# Mutational analysis of a minibinder to an anti-sigma factor antagonist

The target was an anti-sigma factor antagonist from an Oscillospiraceae bacterium.

Target sequence: MNSDSSVEIVTQGKTVTAYLKGEIDHHNAGALRQRIDEAVTHRQPEILSLDFAGVSFMDSSGIGLVMGRYRLIENTGCQFYITNLSPHAYKVMQLAGLEKIAMLKKRKDERK

Starting binder sequence: SKRREEYVAALVSLAEKFEEAVAANGGKSTPFVDDAYTALEIQVPRAEKDKKMSEESLETIVLIGLDLLIKFLESQ

Backbone model:
Amino acid sequence: MNSDSSVEIVTQGKTVTAYLKGEIDHHNAGALRQRIDEAVTHRQPEILSLDFAGVSFMDSSGIGLVMGRYRLIENTGCQFYITNLSPHAYKVMQLAGLEKIAMLKKRKDERK
Amino acid sequence: SKRREEYVAALVSLAEKFEEAVAANGGKSTPFVDDAYTALEIQVPRAEKDKKMSEESLETIVLIGLDLLIKFLESQ
Repeated sequence: MNSDSSVEIVTQGKTVTAYLKGEIDHHNAGALRQRIDEAVTHRQPEILSLDFAGVSFMDSSGIGLVMGRYRLIENTGCQFYITNLSPHAYKVMQLAGLEKIAMLKKRKDERK
Repeated sequence: SKRREEYVAALVSLAEKFEEAVAANGGKSTPFVDDAYTALEIQVPRAEKDKKMSEESLETIVLIGLDLLIKFLESQ
């Protein structure tokens, strides 16, 4: 059975939040990228947040997805957040050095 | 250490193989290729220049690079 993924884009003020859901792999990362990029290009936000609460699995395509969105916004002044990370995803992203390009938040940081 | 040097060399080799594989397949940009190339362009110089990067971080970056190459080849 092929796993599906989706993204829900919510814009509030100057913040674009992409709620990722399902499994992120090389079969679906391109479509997720296109949805996020369309929103960023149209809204030119001051904050871009990628929310991982609904992500059940992620491979290296997820790292590429994050780094590609950083490249898109890096010279625009837009702040970059990656939120609701499982402990494993947080560790992987931290080891991959993504805290230098985004604010990484584990799922526990949002219980307030 | 010797293991650190092995990881850095492996990552450099993976980035070179990725570039070669993309060129051999026409050099076409796809969303996956763009994001994968971006990841390698960031990580290779980081691994080469940051002498304080832990072996655990280096191993993780190498595994990510390997998986990106495999995913590209599977998509051809």

All structures and mutational effects were computed, and none was measured by experiment.

## The end of helix 2 and a site on helix 1

The Arg46Met mutant was predicted to bind the target far better and became the parent sequence. Arg46, late in the binder's helix 2, had hydrogen-bonded to the backbone of target Ala96, whereas methionine packed against target Gly97 and Lys100. A flexible, uncharged chain probably suited this site because it could lie along the lysine without bringing another positive charge near it.

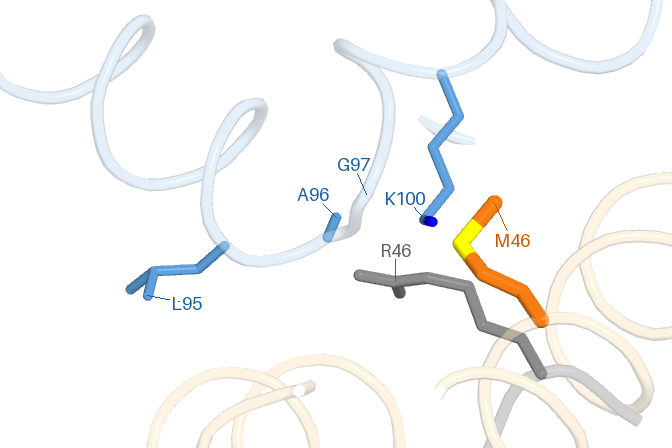
Arg46Met beside target Leu95, Ala96, Gly97 and Lys100, with the old side chain in gray, the new one in orange and target residues in blue. Here and below, any dashes link polar atoms that lie close in one sampled model; the text goes by what most predictions agree on, which may be fewer bonds.

With Lys17Gln, predicted affinity stayed about where it was, and the parent sequence was retained. Neither residue at this helix 1 position made a steady contact with the target, consistent with the removal of the charge mattering little.

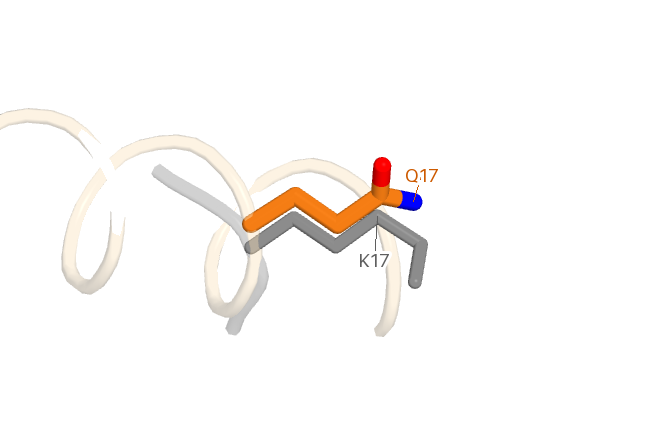
Lys17Gln, with no target residue near enough to be drawn.

## Helix 2 along target His26, Arg33 and Met67

Asp35Ser gave a large loss in computed affinity and was discarded. In helix 2 of the parent, Asp35 formed salt bridges with target Arg33 and Arg69 and packed against Arg33 and Gly64. The mutant could not be placed reliably on the target, probably because a short, neutral serine cannot balance the arginines' charge.

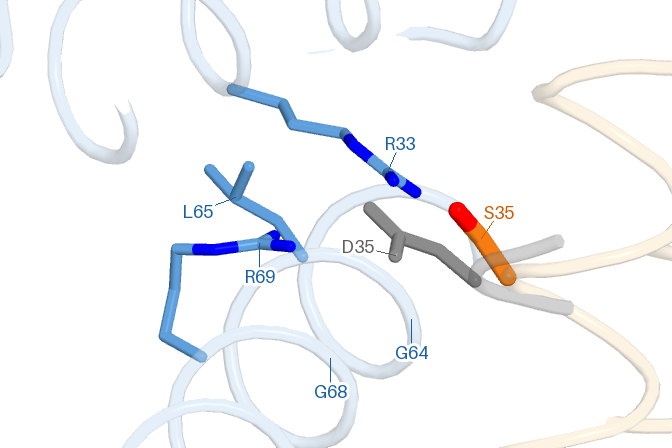
Asp35Ser overlaid on the parent's pose, with target Arg33, Gly64, Leu65, Gly68 and Arg69.

The Phe32Asp/Asp50Asn double mutant was predicted to bind far worse and was dropped. Binder Phe32 had rested against target His26, and Asp50, in the loop after helix 2, had formed a salt bridge with target Lys100. The model found no convincing binding mode for the mutant. Replacing the ring with an acid or neutralizing the loop charge could each have contributed.

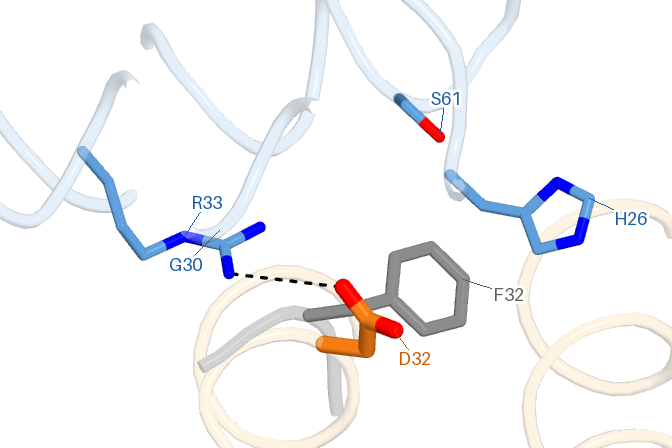
Phe32Asp with target His26, Gly30, Arg33 and Ser61.

With Glu19Lys and Ile42Leu together, affinity was expected to remain about the same, and neither was adopted. Binder position 19, on helix 1, had no stable target contact with either charge. Leu42, on helix 2, kept isoleucine's packing against target Met67 and Tyr70 and also reached Arg71, to no evident benefit.

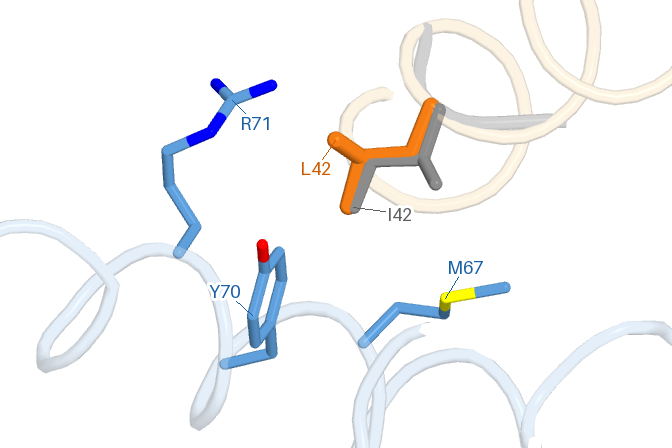
Ile42Leu with target Met67, Tyr70 and Arg71.

Asp34Tyr produced a loss in modelled affinity and was rejected. Binder Asp34 only grazed target Arg33 in the parent, while tyrosine packed against it. The added contact did not explain the loss, although removing a negative charge from an arginine-rich neighborhood may have outweighed it.

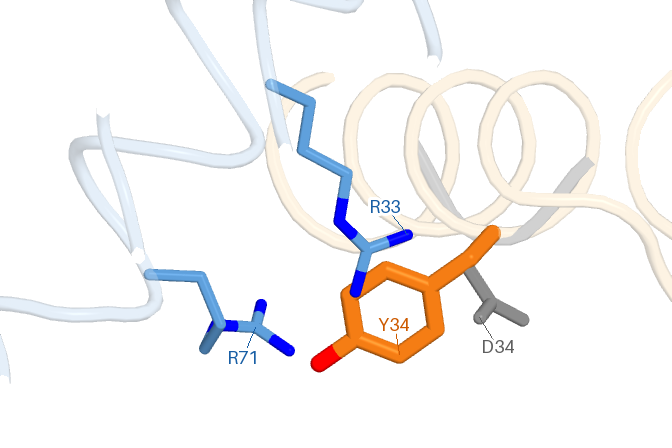
Asp34Tyr with target Arg33 and Arg71.

The Ile42Leu single mutant was predicted to bind neither better nor worse and was not carried forward. Leucine again added target Arg71 to the contacts with Met67 and Tyr70, and binder Pro31 picked up target Gln34. The site apparently accepted either aliphatic shape. Comparison with the double mutant also suggested that Glu19Lys had been close to neutral.

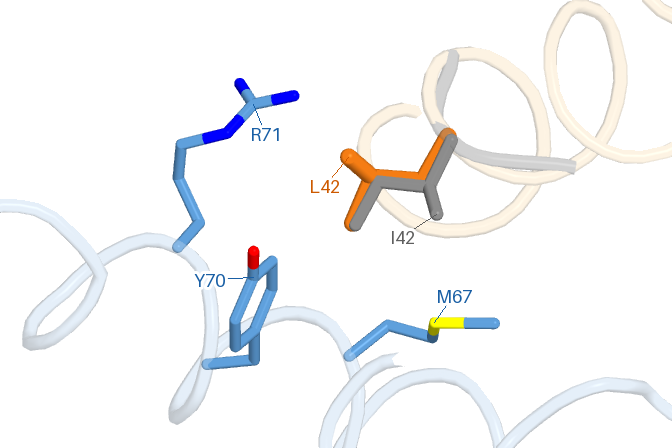
Ile42Leu with target Met67, Tyr70 and Arg71.

With Ile42Glu, predicted affinity fell sharply, so isoleucine was kept. The parent's side chain had packed against target Met67 and Tyr70, but the mutant yielded no dependable complex. Given that leucine was tolerated, the likely cause was the cost of stripping water from a carboxylate on a nonpolar patch, even with target Arg71 nearby.

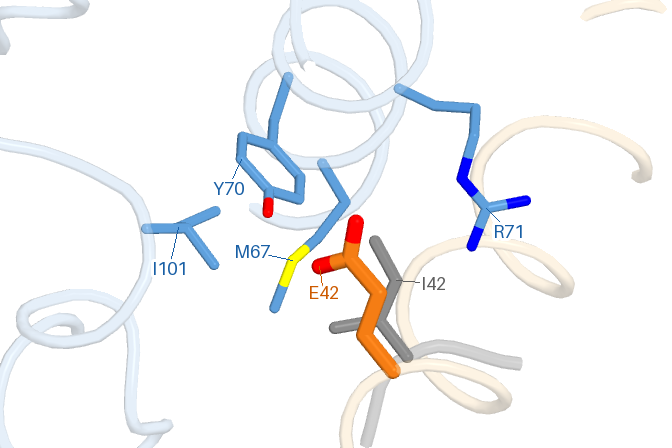
Ile42Glu overlaid on the parent's pose, with target Met67, Tyr70, Arg71 and Ile101.

Phe32Arg gave a loss in computed affinity and was set aside. Phenylalanine, near the start of the binder's helix 2, had packed against target His26, whereas arginine settled on no target residue. Losing the histidine contact was a plausible cause, and a long, charged side chain may have been better accommodated in solvent.

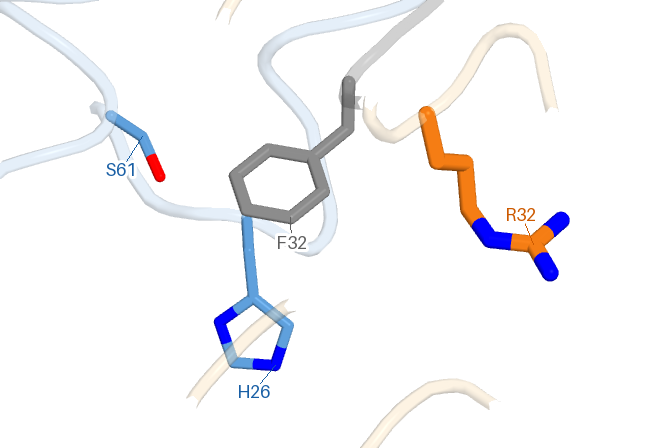
Phe32Arg with target His26 and Ser61.

## Helices 2 and 3 around target Ile63 and Met67

The Ile64Val mutant was predicted to bind worse and was dropped. Both side chains at this helix 3 position packed against target Ile63, so the contact partner did not change. Valine is one methylene smaller and may have filled the hydrophobic space less completely.

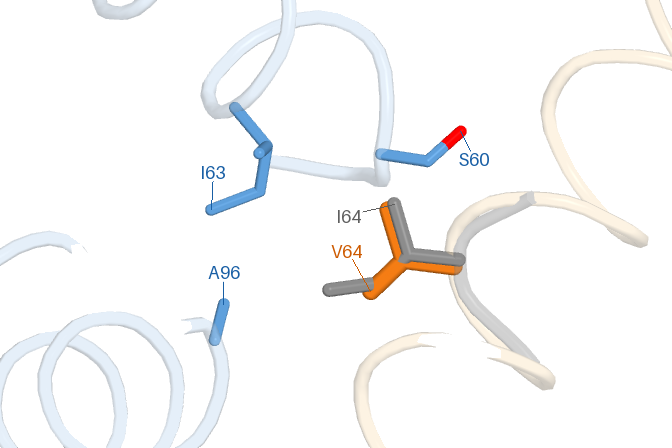
Ile64Val with target Ser60, Ile63 and Ala96.

With Thr38Asp and Ala39Pro combined, affinity was expected to decrease steeply, and both were rejected. Binder Thr38 had packed against target Met67 and Arg71, and Ala39 against Met67. The mutant's position on the target was uncertain. Proline lacks the amide hydrogen needed in mid-helix and may have distorted helix 2, while aspartate would have put a charge beside the methionine. Their effects were not separated.

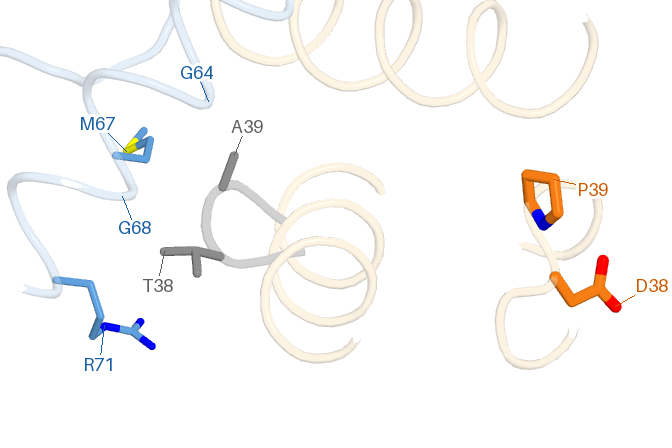
Thr38Asp and Ala39Pro overlaid on the parent's pose, with target Gly64, Met67, Gly68 and Arg71.

Gln43Leu gave a gain in modelled affinity and was incorporated into the parent sequence. Gln43, on helix 2, had packed against target Met67 and hydrogen-bonded to the backbone of Ala96. Leucine kept the packing and gave up the bond, suggesting that a nonpolar side chain was worth more here. Elsewhere, binder Thr38 gained contact with target Gly68, and binder Asp67 gained a hydrogen bond to the backbone of target Ser60.

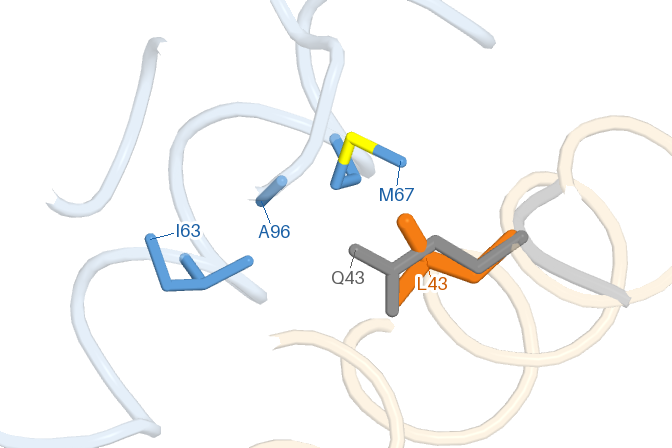
Gln43Leu with target Ile63, Met67 and Ala96.

## The flanks of the interface

The Glu19Lys/Met46Ile mutant was predicted to bind worse and was not retained. Binder position 19 again had no lasting target contact. Ile46 still touched target Lys100 but lacked methionine's contact with Gly97, and binder Thr38 lost its packing on target Gly68. Because Glu19Lys had seemed neutral earlier, the shorter, β-branched isoleucine was the likelier cause, although it was not tested alone.

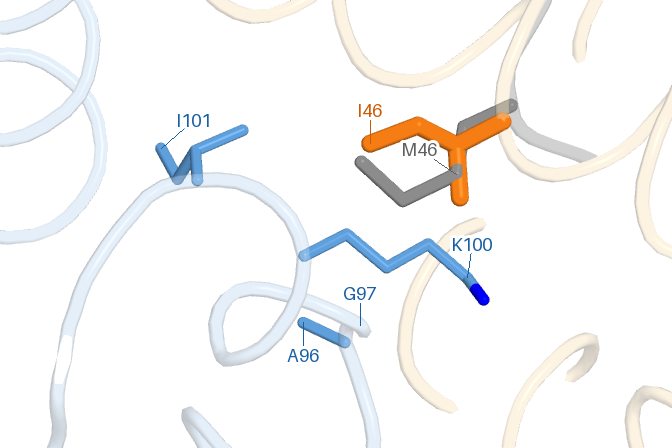
Met46Ile with target Ala96, Gly97, Lys100 and Ile101.

With Ala36Ser and Tyr37Lys together, predicted affinity increased, and both entered the parent sequence. Neither helix 2 position held a steady target contact before or after mutation. Binder Phe32 gained packing against target Ser61, while binder Asp34 lost a salt bridge to target Arg33. A small shift of the helix was possible, but the contacts gave no clear explanation, and neither mutation could be credited individually.

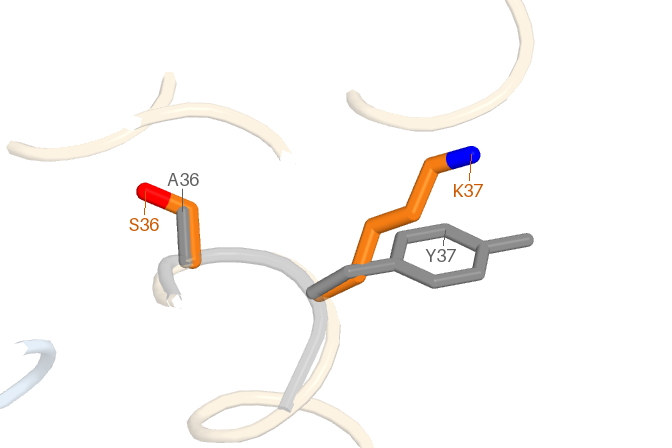
Ala36Ser and Tyr37Lys, with no target residue near enough to be drawn.

Phe32Asn gave essentially no change in computed affinity, and phenylalanine was retained. Asparagine kept the contact with target His26 but not that with Ser61, and binder Pro31 gained packing against target Arg33. An aromatic ring therefore appeared dispensable in this parent. Together with the earlier aspartate and arginine mutants, this suggested a preference for an uncharged residue that stayed against the histidine.

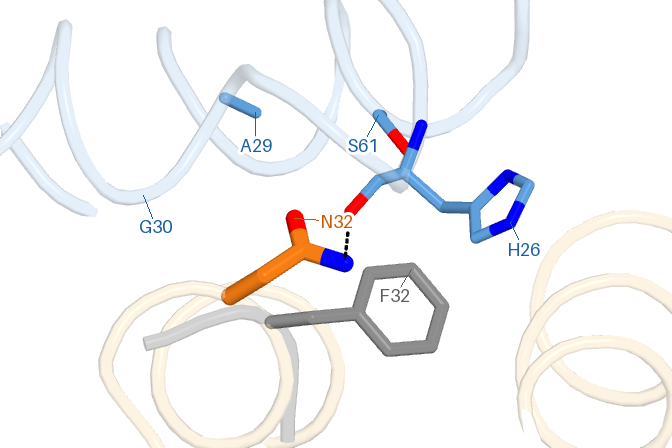
Phe32Asn with target His26, Ala29, Gly30 and Ser61.

The Asp34Ala/Asp67Ile mutant was predicted to bind far worse and was discarded. Binder position 34 made only marginal contact with target Arg33 as either residue. On helix 3, Asp67 had hydrogen-bonded to target Ser60, including its backbone, despite lying near the like-charged target Asp59. Isoleucine removed that repulsion and still packed against Ser60, but could not form the bonds. Binder Thr38 also gained contact with target Met67, and Phe32 lost target Ser61. The missing hydrogen bonds were a likely cause, though a contribution from Asp34Ala could not be excluded.

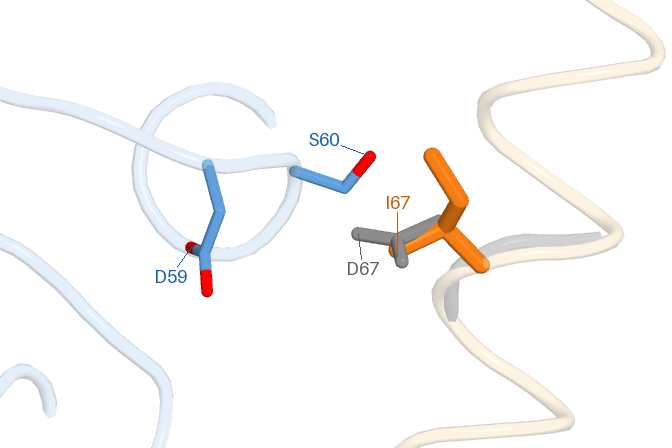
Asp67Ile with target Asp59 and Ser60.

## The binder and its target surface

The best design carried Ala36Ser, Tyr37Lys, Gln43Leu and Arg46Met. It had a confidently modelled interface and was predicted to bind far better than the starting binder.

Final binder sequence: SKRREEYVAALVSLAEKFEEAVAANGGKSTPFVDDSKTALEILVPMAEKDKKMSEESLETIVLIGLDLLIKFLESQ

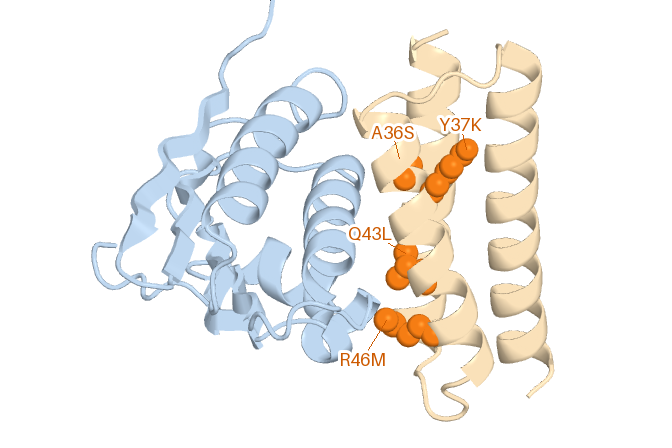
The final complex, with the target in pale blue, the binder in pale orange and side chains that differ from the start as orange spheres.

The predictions favored a nonpolar center on binder helices 2 and 3. This meant isoleucine or leucine at position 42 against target Met67 and Tyr70, leucine at 43 against Met67, and isoleucine rather than valine at 64 against target Ile63. At position 46, the long, uncharged methionine was preferred against target Gly97 and Lys100. Serine at 36 and lysine at 37 were favored as a pair, for unclear reasons.

Around this center, the predictions favored matched polar groups, most clearly binder Asp35 against target Arg33 and Arg69. Binder Asp67 at target Ser60 and binder Asp50 at target Lys100 also appeared worth keeping, although each was changed only in a double mutant. Position 32 accepted phenylalanine or asparagine against target His26. The salt bridges from binder Glu41 to target Arg71 and from binder Lys71 to target Asp59 were present in the final model but untested, as were the helix 3 contacts with target Leu95.

The predictions disfavored loss of the acid at binder position 35, an acid at 42, arginine and possibly any charge at 32, tyrosine at 34, and aspartate at 38 combined with proline at 39.